The target is Hfx-Cass5, an integron cassette protein domain from Shewanella. The binder is a nanobody of 116 residues, and both chains are numbered sequentially as shown.

Target sequence: MEVIERVEILENNQLIVVLASGGDPSYQYIYREAAEVNWDNNLKAFKSPPPREWSHSDWFHHIIKVAKNCSINLSLNNETTWVNIPNNVKEQMLVCKNT

Starting design: EVKLVESGGGLVQPGGSLRLSCAASGSSIDPFKMGWYRQTPGKQRDLVADINIIGVTNYGDSVKGRFTISRDNTKNTVYLQMNSLKPEDTAVYYCYGYSPPSRRYWGQGTQVTVSS

This is the structural model for those sequences.
């Protein structure tokens, strides 16, 4: 279980998902499972490219799915901070498909 | 290479319903955001609905509450349930799929006509 500390859209429009634990060196290999998602060791975060066809919420869901495929279960909690995330985008990111 | 084939279009009276299907072949739709666009003559294609890789949906304002998009990855198919149809819903409906970095595909379109 990896707790998400922060979800942020950077000024260059990339999405980052910052881990409270600071992550693990092995997270650098996530690129093998996910086109265009990388681990940024300076930010302690999974990082997407700037959106083209997919939205920031699509990239967020993709990061969660790819991490899970790598046995990294990312979770949000009440202390997760949201930086430069419009409310409608945050609502989209929080939508879960139960089925 | 992915091929998308739409079906289910036709003529329907106002207030009626139709269900469109988009069957994909050549590769799994699992890594794709899938969607439906529609086009009337002389206008650009408008987003009707899309559904991302984990099933989260988005709708155009004019169809919200009346249309429902869904996907069945085991059948490699995307659906659009269209209820309470209006004359302004008349258009060619196109299935669309996109997966980064550059895998994008369009279907050939299916005509939907809502008329008395």

The starting design sits on a mixed surface of the target: a helix with W59, H61, H62 and K65, the loop before it with R52, E53 and W54, and a second loop around V95. Binder CDR1 supplies charge, with D30 in a salt bridge with target K65 and K33 in another with target D58. In CDR2, N52 hydrogen-bonds to target D58 and H61, while I53, I54 and V56 make mostly nonpolar contacts. In CDR3, Y98 and P100 lie against target W54, and R104 forms a salt bridge with target E53.

All structures here are computed, and each effect is judged by comparing the interface scores a structure prediction model gives before and after a mutation; nothing is measured. Each step tries one mutation on the best design so far.

### Step 1: S102R

S102R, in CDR3, leaves the predicted affinity about where it was, so the starting design remains the best design so far. Neither the binder's serine nor the arginine that replaces it makes a steady contact with the target. A side chain that finds no partner probably has little to add, even when it is long and charged.

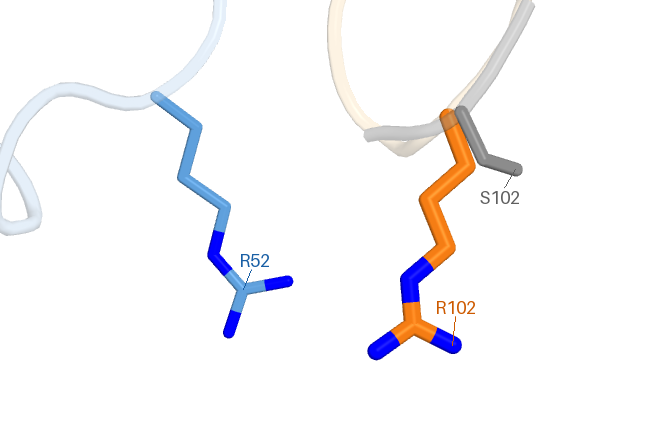
Binder S102R near target R52, with the old side chain in gray, the new one in orange and the target's residues in blue. Dashes in these pictures mark polar contacts in a single prediction; the text follows the consensus of the predictions, so the two can differ.

### Step 2: I54F

With I54F, in CDR2, the modelled interface improves, and the mutation is carried forward. Binder I54 touches only target H61. F54 keeps that contact and adds I64, C96 and K97, bridging the helix and the second loop. The larger aromatic side chain probably gains by covering more of this surface. Its neighbors shift too: I53 trades target W54 for H61, V56 trades H61 for Q92, P101 reaches E36, and Y98 loses its backbone hydrogen bond to W54.

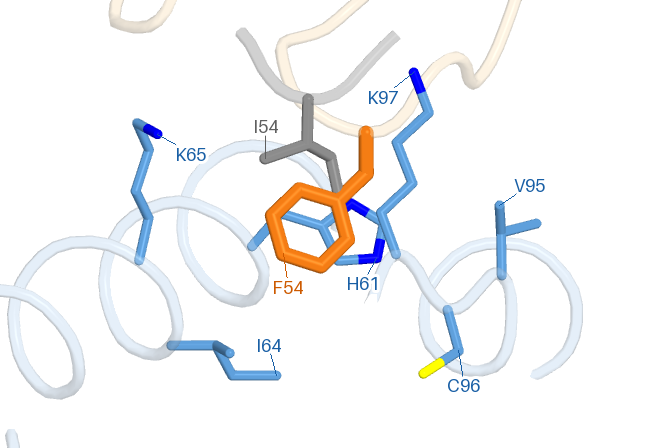
Binder I54F beside target H61, I64, K65, V95, C96 and K97.

### Step 3: P100T

P100T, in CDR3, is a far poorer predicted binder, and the best design so far keeps its proline. Binder P100 rests against two target tryptophans, W54 and W59; T100 makes only slight contact with A35 and W54. Binder P101 moves onto both tryptophans and Y98 gains a hydrogen bond to target E53, yet neither makes up the loss. Threonine, being more polar, is probably a weaker partner for those aromatic rings.

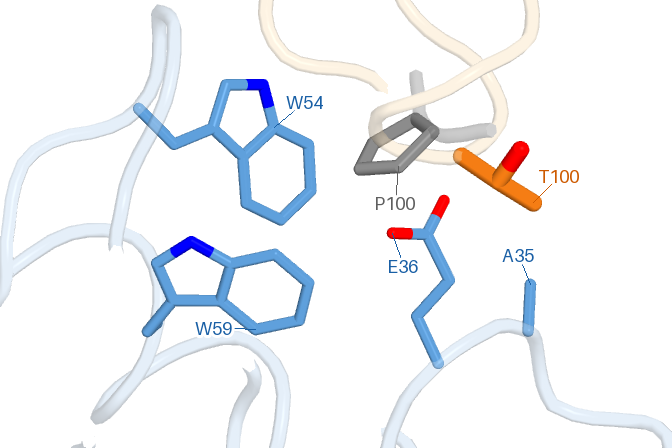
Binder P100T near target A35, E36, W54 and W59.

### Step 4: I53K

Predicted affinity falls a long way with I53K, in CDR2, and the mutation is dropped. In the best design so far, binder I53 lies against target H61, H62 and the side chain of K65. The model does not settle on a placement for the variant, so its new contacts cannot be read. A likely reason is that a charged side chain poorly replaces a nonpolar one in this contact.

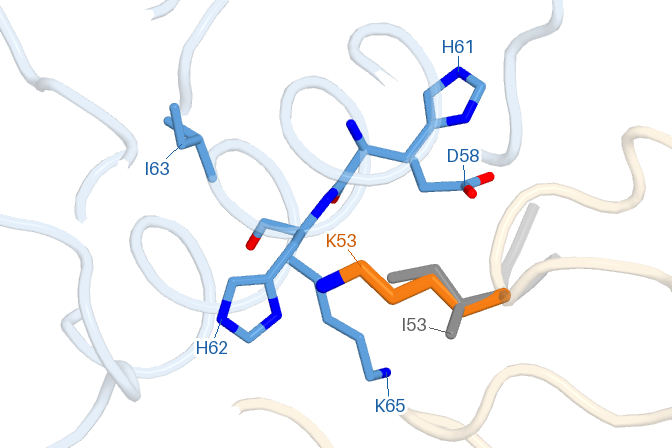
Binder I53K, laid onto the earlier design's pose, near target D58, H61, H62, I63 and K65.

### Step 5: N52S

N52S, also in CDR2, scores far below the best design so far, which stays unchanged. Binder N52 hydrogen-bonds to target D58 and H61. Serine is polar as well, but shorter, and may not reach both partners. That remains a guess, because the variant has no reliable modelled pose to inspect.

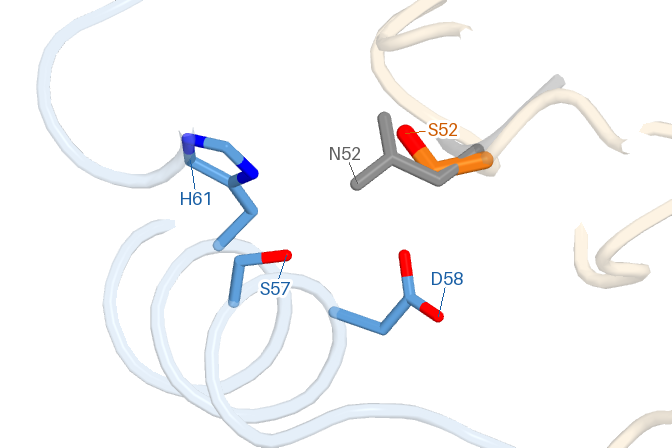
Binder N52S near target S57, D58 and H61.

### Step 6: Y98R

The modelled interaction gets weaker with Y98R, in CDR3, and tyrosine stays. Binder Y98 touches target E53 and W54. R98 keeps E53 and even forms a salt bridge with it, but gives up W54 and brings its positive charge close to target R52. The new salt bridge probably does not repay the lost aromatic contact and the nearby like charge.

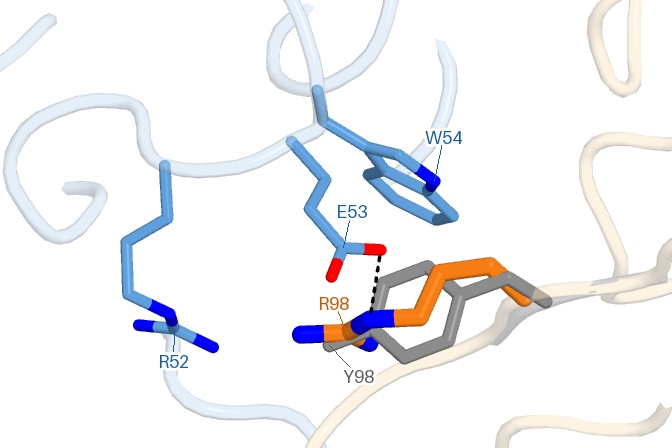
Binder Y98R near target R52, E53 and W54.

### Step 7: I53F

I53F returns to CDR2 and is a poorer predicted binder, so I53 is kept. F53 holds on to target H61 and H62, loses K65, and gains W54 and D58. Binder Y98 also recovers a backbone hydrogen bond to W54. On paper this looks like a fair exchange, and the contacts do not explain the decline.

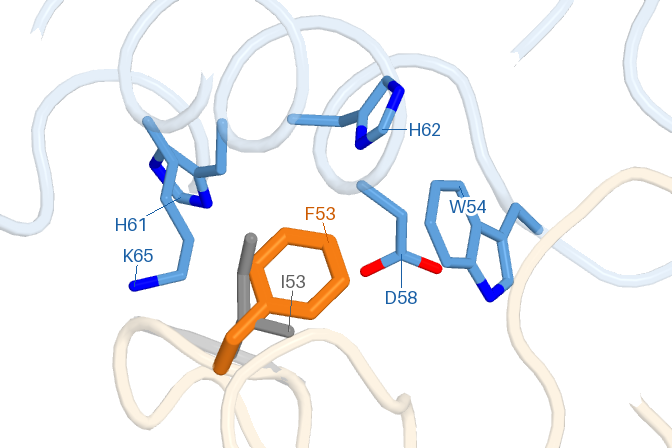
Binder I53F near target W54, D58, H61, H62 and K65.

### Step 8: F54G

The modelled interface deteriorates severely with F54G, and phenylalanine remains in the best design so far. Binder F54 covers target H61, I64, C96 and K97; G54 only grazes H61, V95 and C96. Binder N52 also loses its hydrogen bond to H61, though I53 regains W54. Glycine has no side chain to fill the space, which probably accounts for much of the loss.

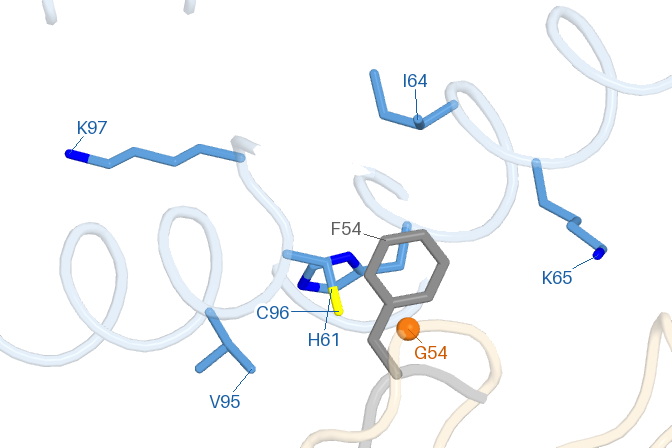
Binder F54G near target H61, I64, K65, V95, C96 and K97.

### Step 9: P101S

P101S, in CDR3, scores far below the best design so far and goes no further. Binder P101 lies against target E36, while S101 makes only light contact with A35 and E36. The change also reaches its neighbor: P100 gives up target W59 and takes up H62. The smaller, more polar serine probably offers less surface for contact here.

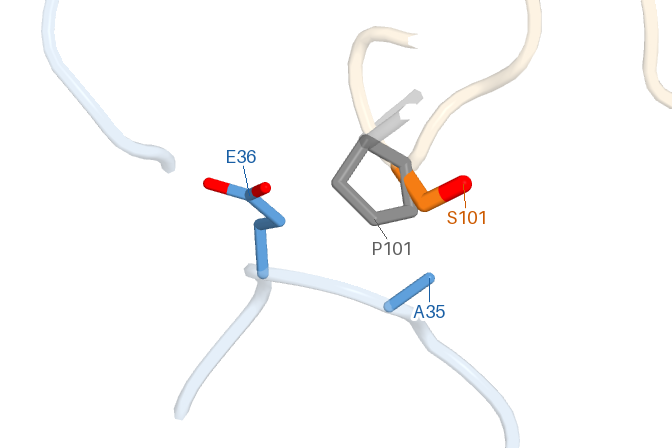
Binder P101S near target A35 and E36.

### Step 10: V56I

Predicted affinity drops with V56I, in CDR2, and valine stays. Binder V56 touches target Q92 and V95; I56 keeps both and adds H61. More contact therefore comes with a lower score, and the listed contacts do not say why. The extra bulk may fit poorly, but that is only a possibility.

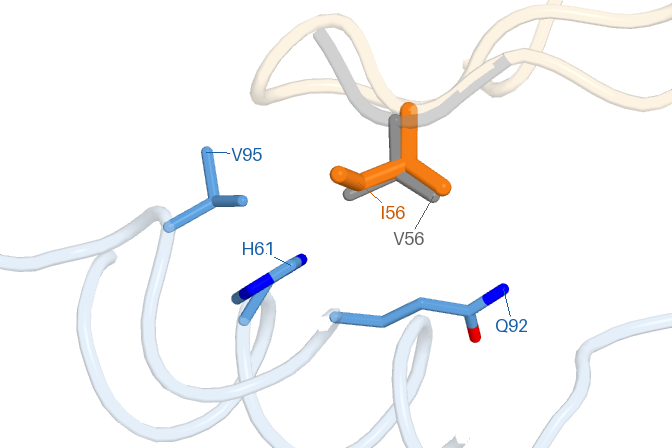
Binder V56I near target H61, Q92 and V95.

### Step 11: F54P

F54P is a far poorer predicted binder, so the best design so far still carries F54. The phenylalanine's contacts with target H61, I64, C96 and K97 are no longer dependable, since the model gives no trustworthy placement for the variant. Proline is nonpolar but smaller and not aromatic, so it probably cannot cover the same area.

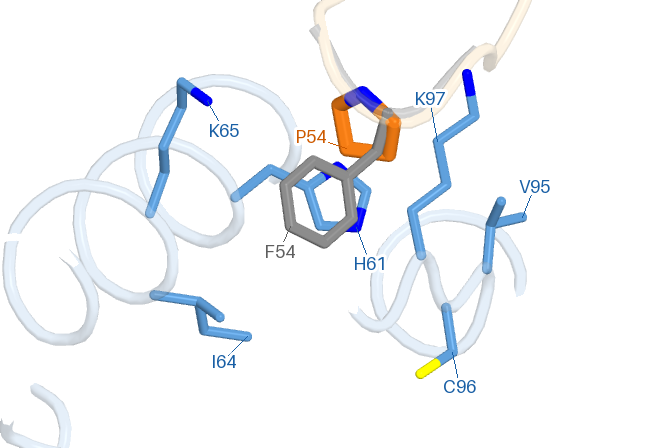
Binder F54P, laid onto the earlier design's pose, near target H61, I64, K65, V95, C96 and K97.

### Step 12: V56T

With V56T the modelled interaction gets much weaker, and the mutation is not kept. Binder V56 touches target Q92 and V95, whereas T56 touches only Q92. Threonine is close to valine in size but more polar, so the loss of nonpolar contact with V95 is a plausible cause.

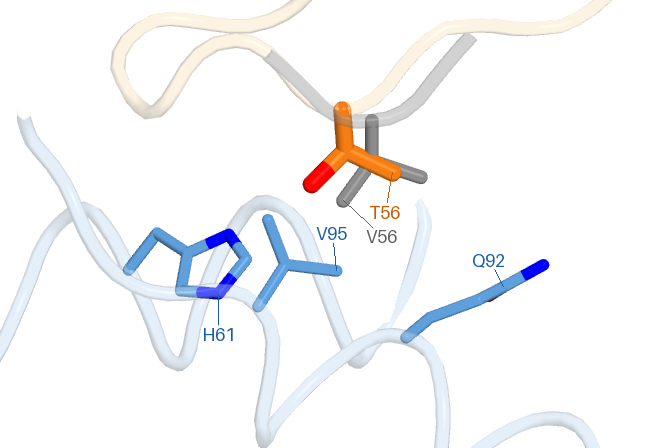
Binder V56T near target H61, Q92 and V95.

### Step 13: F54R

F54R sends the predicted affinity down sharply, and F54 is retained. The aromatic side chain it removes spans target H61, I64, C96 and K97. No firm pose emerges for R54, so its own contacts are unknown. Arginine is long enough to reach far, but its charge probably suits this partly nonpolar site badly, with target K97 also positive.

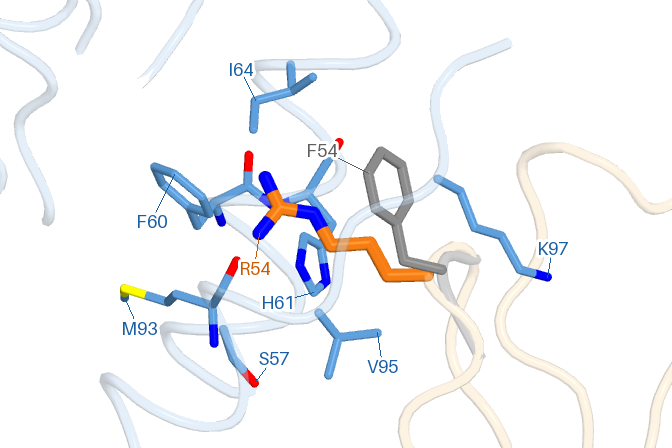
Binder F54R, laid onto the earlier design's pose, near target S57, F60, H61, I64, M93, V95 and K97.

### Step 14: I53E

I53E scores far below the best design so far, which keeps isoleucine. Binder I53 touches target H61, H62 and K65. A negative charge near K65 might look attractive, but the model finds no secure pose in which to see such a pairing. As with lysine here, the cost is probably that of putting charge where a nonpolar side chain sits.

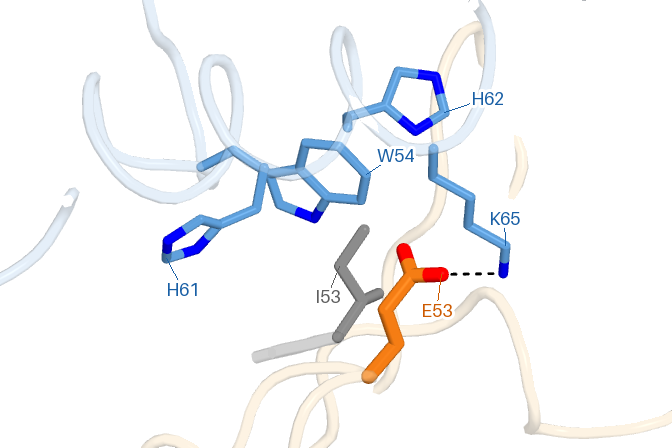
Binder I53E near target W54, H61, H62 and K65.

### Step 15: I53P

The modelled interface deteriorates greatly with I53P, and I53 stays once more. Its contacts with target H61, H62 and K65 cannot be traced in the variant, whose placement is uncertain. Proline is nonpolar too, so polarity is not the issue; its smaller, more rigid side chain may simply reach less.

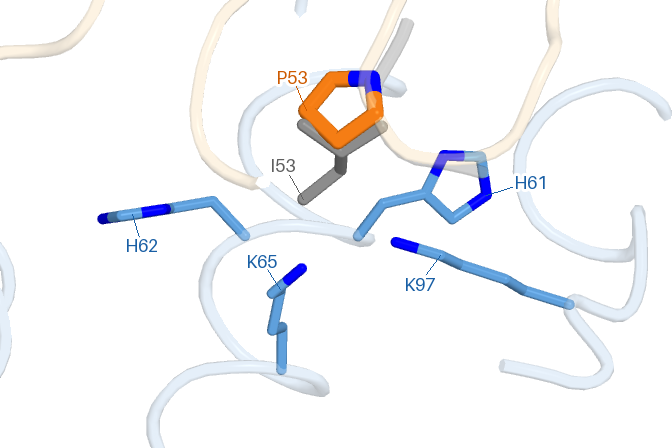
Binder I53P near target H61, H62, K65 and K97.

### Step 16: S99L

S99L, in CDR3, is a better predicted binder and joins F54 in the best design so far. Binder S99 makes only passing contact with target W54, while L99 lies firmly against it. The larger nonpolar side chain is probably a better match for the tryptophan.

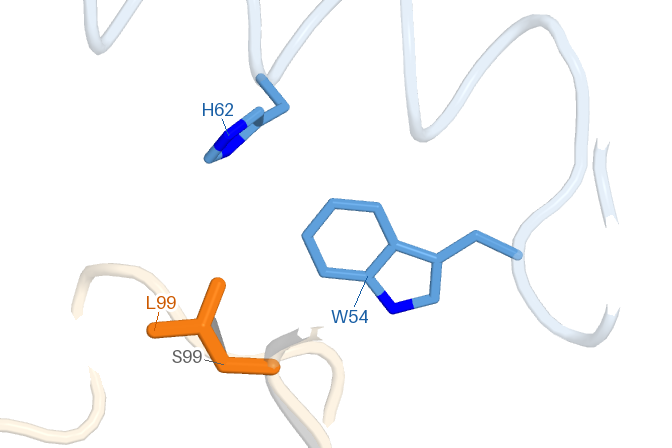
Binder S99L near target W54 and H62.

### Step 17: P31G

P31G, in CDR1, scores level with the best design so far, which is left as it was. Binder P31 has slight contact with target W54 and K65, and G31 has the same. With so little resting on this side chain, its removal probably costs little.

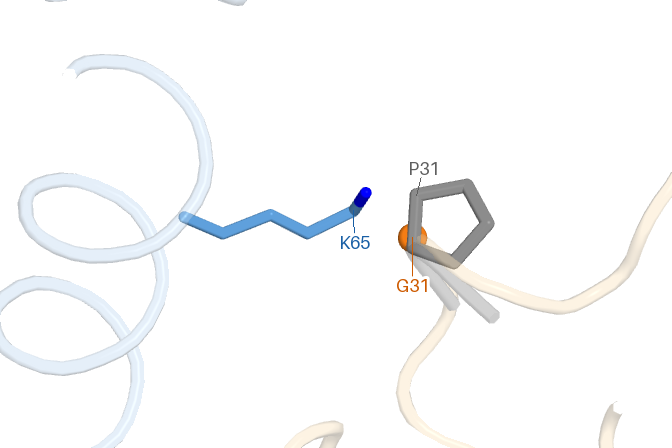
Binder P31G near target K65.

### The final design

The best design overall is the starting nanobody with I54F/S99L. It scores far above the start, and its predicted interface is confident.

Final design: EVKLVESGGGLVQPGGSLRLSCAASGSSIDPFKMGWYRQTPGKQRDLVADINIFGVTNYGDSVKGRFTISRDNTKNTVYLQMNSLKPEDTAVYYCYGYLPPSRRYWGQGTQVTVSS

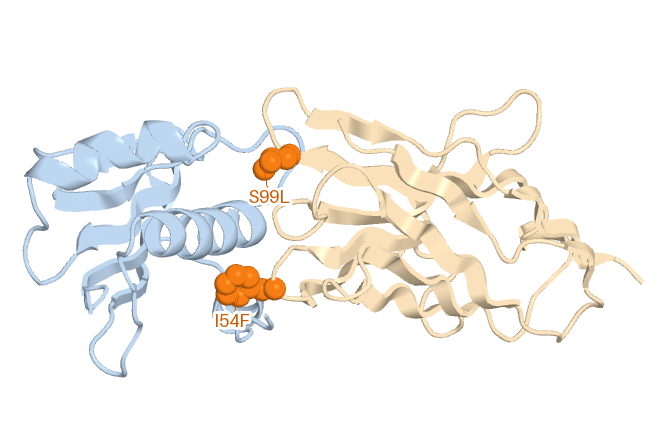
The whole final complex, with the target in pale blue, the binder in pale orange and the side chains that differ from the start as orange spheres.

### What this target wants from a binder

The predictions favor a binder that covers the target's nonpolar and aromatic patches and places polar groups only where they have partners. Position 54 calls for a large aromatic side chain: phenylalanine beats isoleucine, while glycine, proline and arginine all fall far behind. Position 53 favors isoleucine. Charge of either sign and proline do great harm there, and phenylalanine does less. Position 56 favors valine, with a polar threonine costing more than a bulkier isoleucine.

In CDR3, target W54 is the main anchor. Leucine at 99, proline at 100 and tyrosine at 98 all suit it, and P101 should not be traded for serine. N52 is the polar exception, best kept for its hydrogen bonds to target D58 and H61.

The salt bridges from binder D30, K33 and R104 persist in the final model. They were never mutated, so keeping them is sensible but untested. Positions 31 and 102 look tolerant in the one mutation tried at each. The main things to avoid are charge at 53 or 54, shrinking the side chain at 54, and assuming that more contacts always mean a better score: I53F and V56I both argue against that.